# A nanobody against a Planctomycetia BON domain-containing protein

The target was a BON domain-containing protein from Planctomycetia: MKSTSSHQLTTLSRKASMKADSRNEITRAAREVLSASSVRELRFLRVDGNTSHLELTGRVGSYYHKQLAQETIRQVARGMQMVNRVQVTA

The starting binder was a nanobody (VHH): QVQLVESGGGLVQAGDSLRLSCAASGRTSDVVLMGWFRQAPGKERERVASILTITGSTDYADSVKGRFTISRDNAKRTLYLQMNTLKPEDTAVYYCAALDFSARWYWGQGTQVTVSS

This is the structural model for those sequences.
């Protein structure tokens, strides 16, 4: 017996897929905004996304640049949690 | 809120070109990305092309690279998809989409593109 719940499950699966796509696109936007930055130290930082947050990694020469990287990403990712694991290596 | 209205779909023959338009209104300044998605019967919705509003960087599905071009006008409130060298496999409902800073998607109603051989 075919039921209408199979159509609802398909719809819910599509919504979950679109949610994953949005995280991927926000992650890509974060990578692009860093790579396009006029601040050299930001251009080589990495951004990775998972189900719960964006993770920022790499190395910079100051805590100022570590904070600047985080604020730069917020331009495109206001609604996402962010973990800043950038290392400061003077 | 962002509202999106597609137009320009229709029935064409293989090898033809077609240009889709998407008029955007509302809080468009909050939009990080705009794009075109398509859905053929019985298939999942797939990304066709997208453009980042901050950098202008574009991205295309492999199946349309070299044939389709996404663009925005100077006012950045109309999104276009130029579709050249259309194939029967391009037959689908095409949706304009926008992604805002909070990772929320907004969708148009869709426009049908049918490519006959």
């Amino acid at each position: 017996m075919k039921s209408t719940s199979s159509h609802q499950l398909t719809t819910l699966s599509r919504k979950a897929s679109m949610k994953a796509d949005s995280r991927n696109e926000i992650t890509r936007a974060a990578r692009e905004v860093l790579s396009a930055s006029s601040v050299r130290e930001l251009r080589f930082l990495r951004v990775d996304g998972n189900t719960s947050h964006l993770e920022l990694t790499g190395r910079v020469g100051s805590y100022y640049h570590k904070q600047l990287a985080q604020e730069t990403i917020r331009q495109v990712a206001r609604g996402m949690q962010m973990v800043n694991r950038v290392q400061v290596t003077a | 809120q962002v509202q999106l209205v597609e137009s320009g779909g229709g029935l064409v023959q293989a090898g033809d070109s077609l240009r889709l338009s998407c008029a955007a209104s509302g809080r468009t300044s909050d939009v990080v990305l705009m794009g075109w998605f398509r859905q053929a019967p019985g298939k999942e919705r797939e990304r066709v092309a997208s453009i980042l509003t901050i950098t202008g960087s574009t991205d295309y599905a492999d199946s349309v690279k070299g044939r389709f071009t996404i663009s925005r006008d100077n006012a950045k409130r109309t999104l276009y998809l130029q579709m050249n060298t259309l194939k029967p496999e391009d037959t689908a409902v095409y949706y304009c989409a926008a992604l805002d800073f909070s990772a929320r998607w907004y969708w148009g109603q869709g426009t049908q593109v049918t490519v006959s051989s």

Residues are numbered sequentially along each chain, without an antibody numbering scheme. All structures and changes in binding were computed, and none was checked by experiment.

The site was mostly helical. Target residues E25, R28 and E32 formed a charged stripe, with M18, S22, I26 and A29 nearby, while target V76 led into a loop bearing R78 and G79. The binder's CDR2 lay along the stripe, its CDR1 touched target E25 and V76, and its CDR3 reached from target S22 to the loop. Each design was built from the best one so far, called the parent.

## CDR1 and CDR2 along the charged stripe

Under L33->S, predicted affinity for the target went up. In CDR1, leucine had rested against target E25 without offering its carboxylate a polar partner. Serine kept the contact and added a hydrogen bond. Binder S50, T55 and S57 also gained hydrogen bonds to target E25, E32 and R28, respectively, suggesting that the smaller residue let CDR2 settle in. This design became the parent.

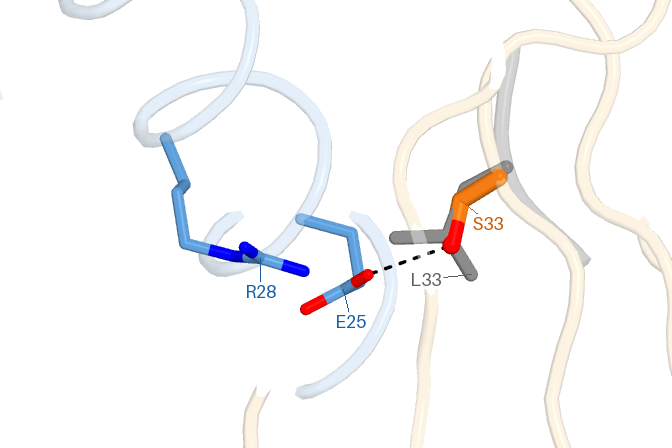
L33->S beside target E25 and R28, with the old side chain gray, the new one orange and target residues blue. Throughout, dashed lines are the polar contacts of just the one model drawn; the description keeps to bonds found in a majority of the models.

The variant combining I54->W and S57->Q was predicted to bind far less avidly than the parent. In CDR2, I54 had contacted target V33 and V76, and S57 had hydrogen-bonded to target R28 and E32. The variant could not be placed reliably on the target and was dropped. Tryptophan may have been too bulky for the valines, but neither substitution was tested alone.

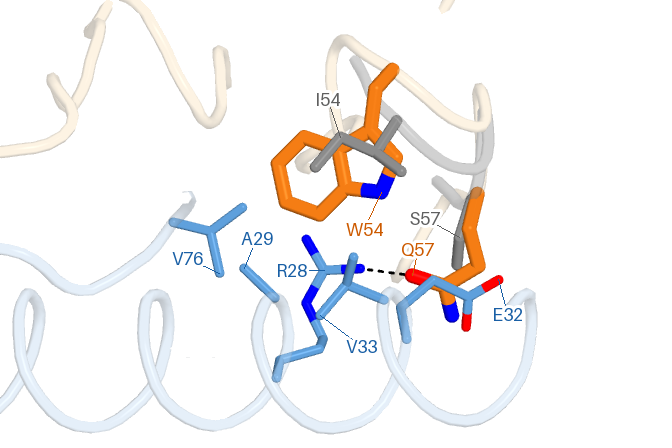
I54->W and S57->Q with target R28, A29, E32, V33 and V76.

## CDR3 against the helix

After L99->A, the binder was expected to bind more loosely. This CDR3 leucine had lain across target S22, E25 and I26, whereas alanine only grazed S22. A new backbone hydrogen bond between binder A103 and target S22 apparently did not repay the lost packing.

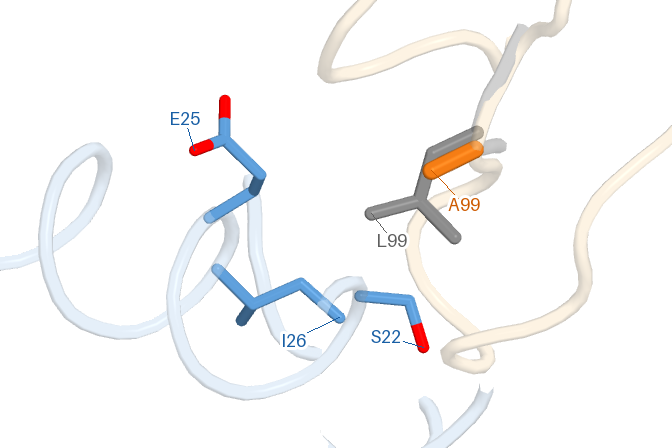
L99->A with target S22, E25 and I26.

Our model suggested that L99->R greatly hindered recognition of the target. No dependable arrangement of the complex emerged. A long, charged side chain plausibly fitted poorly where leucine had met target I26, even with the acidic target E25 nearby.

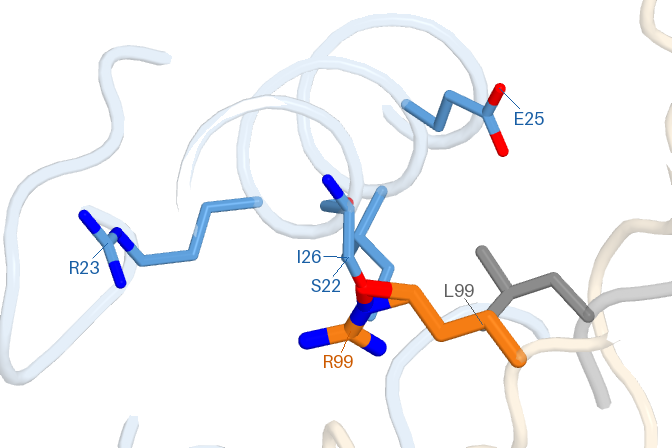
L99->R with target S22, R23, E25 and I26.

Under L99->F, computed affinity went down. Phenylalanine still reached target S22, E25 and I26, but binder S50, T55 and S57 lost the hydrogen bonds gained earlier, while S57 and W105 picked up other contacts. The larger ring may have nudged CDR2 out of register. The parent kept L99.

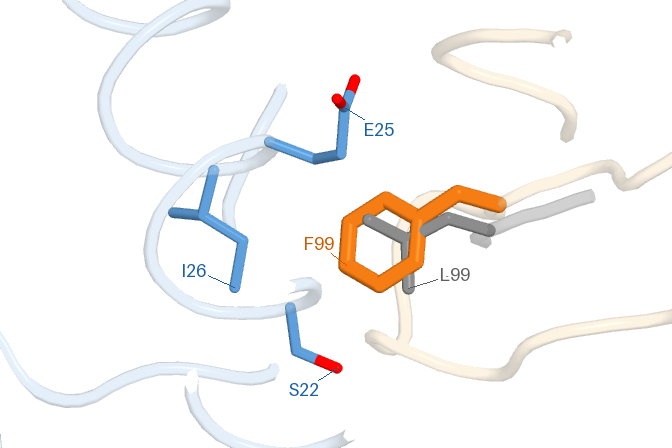
L99->F with target S22, E25 and I26.

## CDR2 and the contacts around target V76

The variant carrying L52->E and F101->I was predicted to bind far less avidly than the parent. L52 in CDR2 had covered target R28, A29 and E32. F101 in CDR3 had leaned on target V76, its backbone hydrogen-bonded to that of target R78 and G79. The variant gave no trustworthy complex and was set aside. Glutamate might have repelled target E32, although the two substitutions' effects could not be separated.

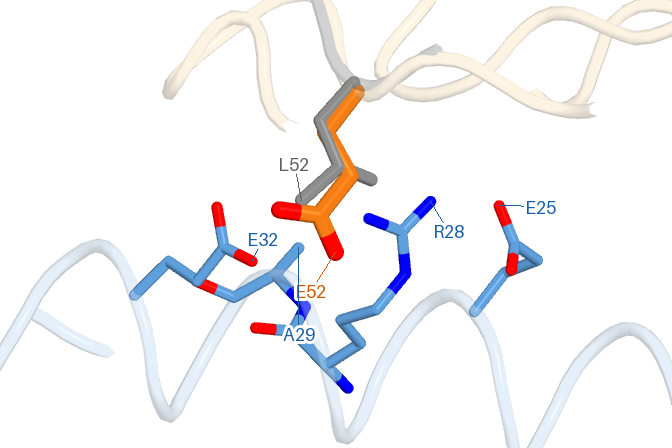
L52->E, laid onto the earlier design's pose, with target E25, R28, A29 and E32.

After I54->M, the binder was expected to bind about as before. Isoleucine had touched target V33 and V76, and methionine retained V33 alone. Another nonpolar chain of similar size seemed acceptable, but the parent stayed unchanged.

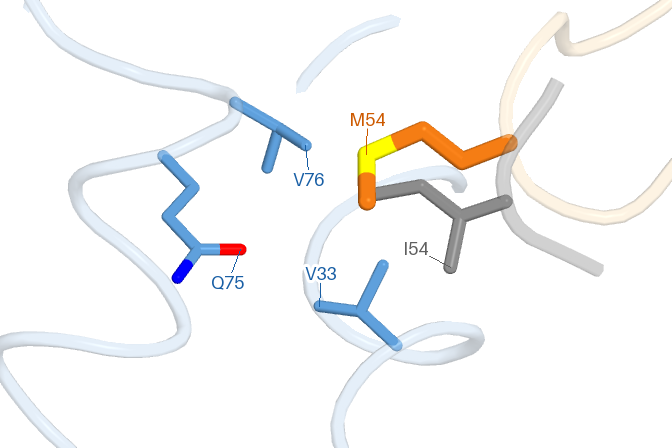
I54->M with target V33, Q75 and V76.

Our model suggested that S57->R hindered recognition. Serine's hydrogen bonds to target R28 and E32 gave way to packing and a salt bridge with E32, and binder T55 lost its hydrogen bond to that glutamate. Although binder D59 no longer sat near the like-charged target E25, the exchange apparently cost more than it returned.

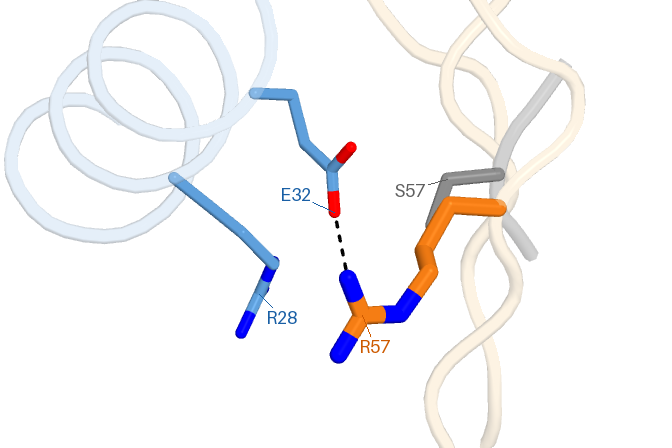
S57->R with target R28 and E32.

Under S57->T, predicted affinity also fell. Threonine touched and hydrogen-bonded to target E32 but no longer bonded to target R28, and binder T55 again lost its bond to E32. In this parent, even an added methyl group seemed to disturb the polar network, and S57 stayed.

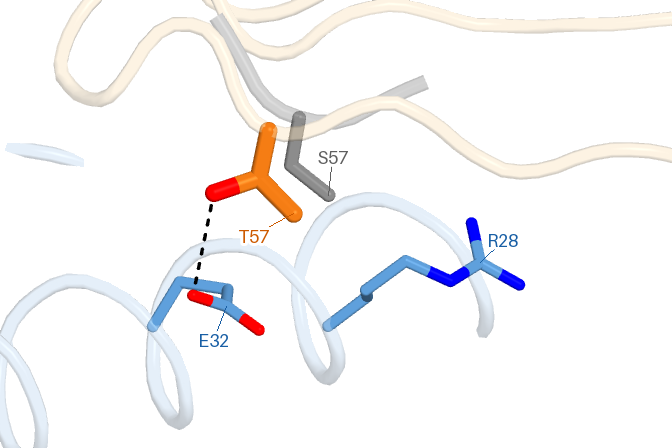
S57->T with target R28 and E32.

## CDR3 near target M18 and D21

The W105->Y variant was predicted to bind more avidly than the parent. The CDR3 tryptophan had hydrogen-bonded to the backbone of target M18 and lain against target D21 and S22. Tyrosine instead rested on M18 and S22 and hydrogen-bonded to D21, which also gained a salt bridge with binder framework residue R47. The smaller, hydroxyl-bearing ring probably suited this acidic spot, even though binder I54 lost touch with target V33. Y105 was carried forward.

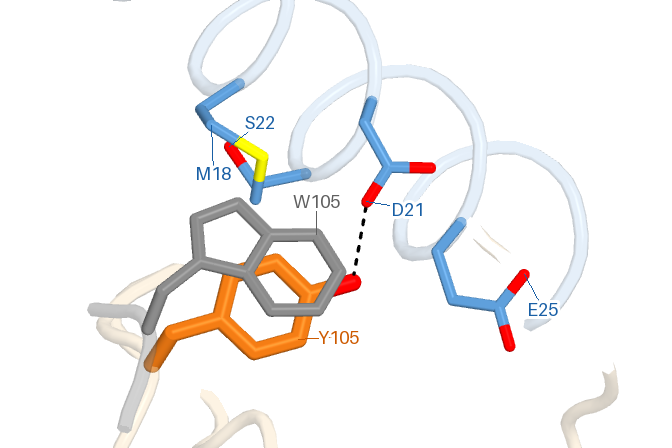
W105->Y with target M18, D21, S22 and E25.

## CDR2 and CDR3 between stripe and loop

After I54->M and F101->L together, the binder was expected to bind more tightly. M54 reached target V33, Q75 and V76, where isoleucine in this parent had met only V76. L101 preserved phenylalanine's contacts with target V76 and R78 and its backbone hydrogen bonds to target R78 and G79. Broader packing by methionine may have helped, but it had been neutral alone in an earlier parent, so the credit belonged to the pair. Both were kept.

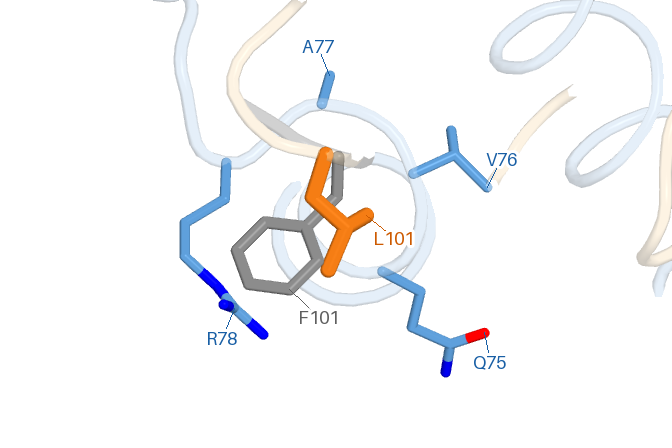
F101->L with target Q75, V76, A77 and R78.

Our model suggested that S57->G left recognition about unchanged. Glycine gave up serine's hydrogen bonds to target R28 and E32 and scarcely reached either residue. Binder T55 gained a hydrogen bond to E32, perhaps compensating. The parent was retained.

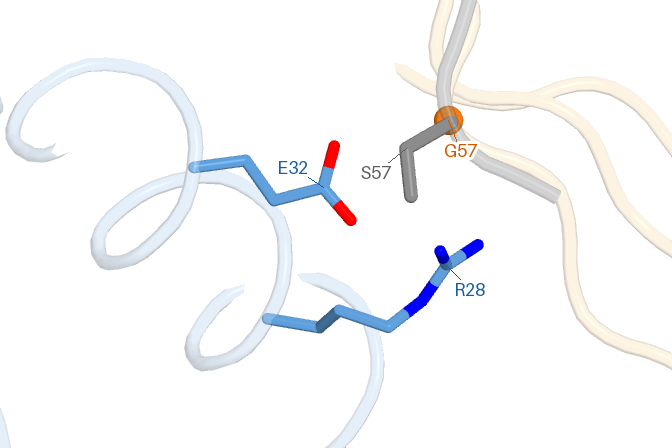
S57->G with target R28 and E32.

Under S57->R and S102->F together, computed affinity rose. R57 again traded serine's hydrogen bonds for a salt bridge with target E32, but this time binder T55 gained a hydrogen bond to E32. In CDR3, S102 had only brushed target G79, whereas phenylalanine lay against both R78 and G79. Because arginine alone had been unfavorable earlier, the ring was a tempting explanation. However, the parent had changed and F102 was never tried alone. The pair entered the parent.

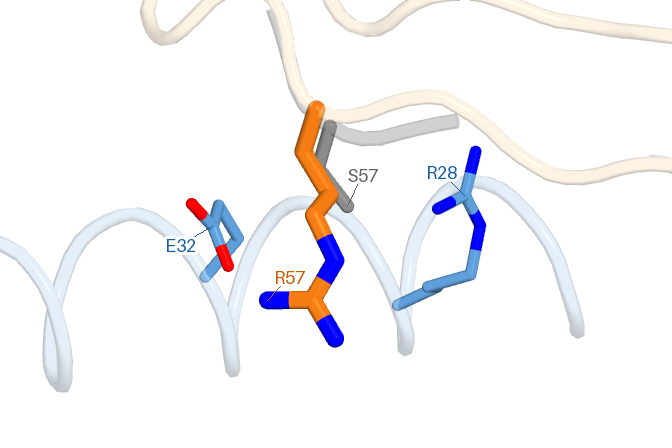
S57->R with target R28 and E32.

## Helix-facing positions across the three CDRs

The Y105->H variant was predicted to bind far less avidly than the parent. Tyrosine had contacted target M18 and S22 and hydrogen-bonded to target D21. With histidine, the binder's placement was uncertain, so it could only be inferred that the shorter ring failed to span those residues. Y105 stayed.

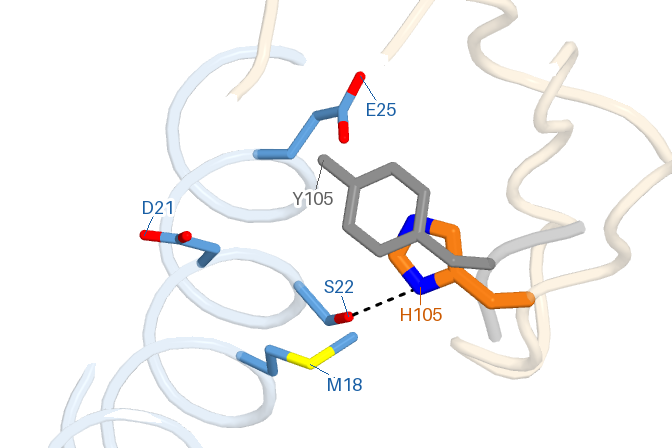
Y105->H with target M18, D21, S22 and E25.

After S50->Y, the binder was expected to bind much more loosely. The CDR2 serine had hydrogen-bonded to target E25 and R28, which tyrosine hardly contacted. Binder F37 lost its packing against target M18 and D21, binder L52 came away from target R28, and binder R47 ended up near that like-charged arginine. The large ring probably wedged the surfaces apart, and it was not kept.

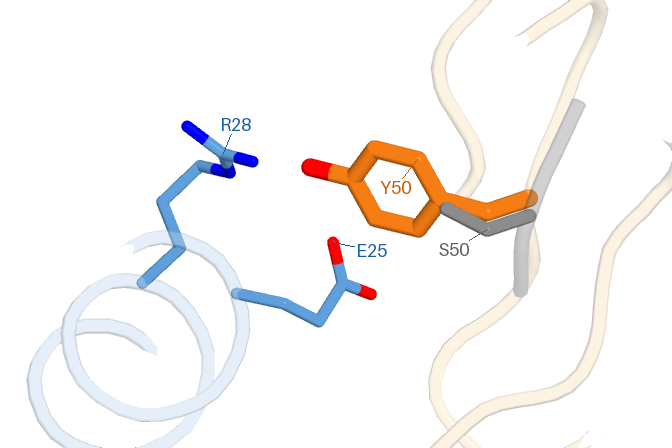
S50->Y with target E25 and R28.

Our model suggested that V32->K severely hindered recognition. This CDR1 valine had made a nonpolar contact with target V76. The lysine variant had no well-defined bound position, possibly because it brought a charge onto a hydrophobic patch, and V32 remained.

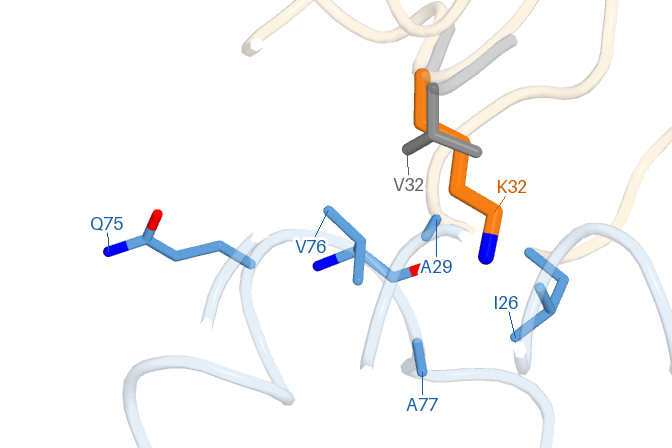
V32->K, laid onto the earlier design's pose, with target I26, A29, Q75, V76 and A77.

Under L99->G, predicted affinity dropped steeply, and no reliable complex was obtained. Glycine removed the side chain that had covered target S22, E25 and I26, and it may also have loosened CDR3. This fitted the milder loss with alanine, and leucine was retained.

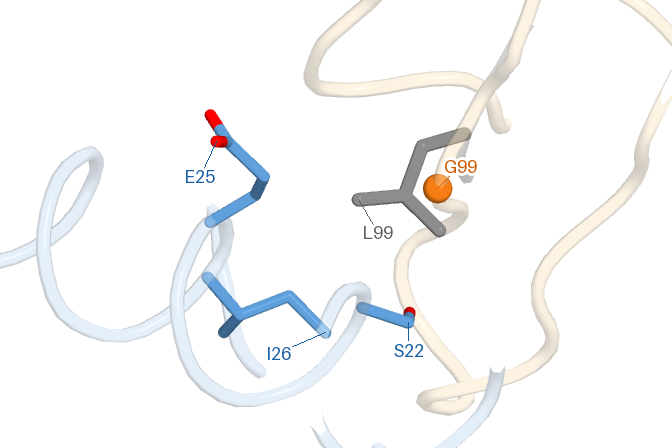
L99->G with target S22, E25 and I26.

## The whole interface

The best design carried L33->S, I54->M, S57->R, F101->L, S102->F and W105->Y. It was predicted to bind far better than the starting nanobody, and its interface was modelled with confidence.

Its sequence was: QVQLVESGGGLVQAGDSLRLSCAASGRTSDVVSMGWFRQAPGKERERVASILTMTGRTDYADSVKGRFTISRDNAKRTLYLQMNTLKPEDTAVYYCAALDLFARYYWGQGTQVTVSS

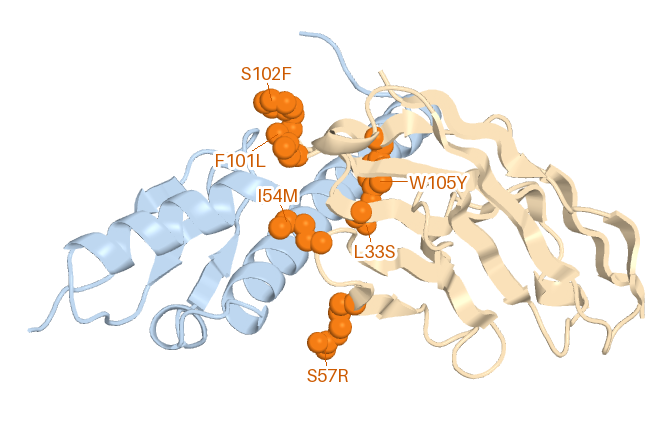
The final complex, with the target pale blue, the binder pale orange and side chains that differ from the start as orange spheres.

Along the target's charged stripe, the predictions favored small hydrogen-bonding residues at binder positions 33 and 50, with L52 packed alongside. Binder position 57 depended on context: arginine appeared in an improvement only together with F102, when T55 also bonded to target E32. Near target M18 and D21, they favored tyrosine at binder position 105, accompanied by framework residues F37, R47 and W107.

Elsewhere, the predictions favored nonpolar side chains of fitting size. Binder L99 outperformed every replacement tried against target S22, E25 and I26. Binder V32, M54 and L101 gathered around target V76, while the L101 backbone and the F102 ring met the target loop. The changes to avoid, by these predictions, were charge at binder positions 32 or 99, a smaller or bulkier residue at 99, a large ring at 50 and histidine at 105. Binder W54 with Q57, and E52 with I101, were also strongly disfavored, though tested only as pairs.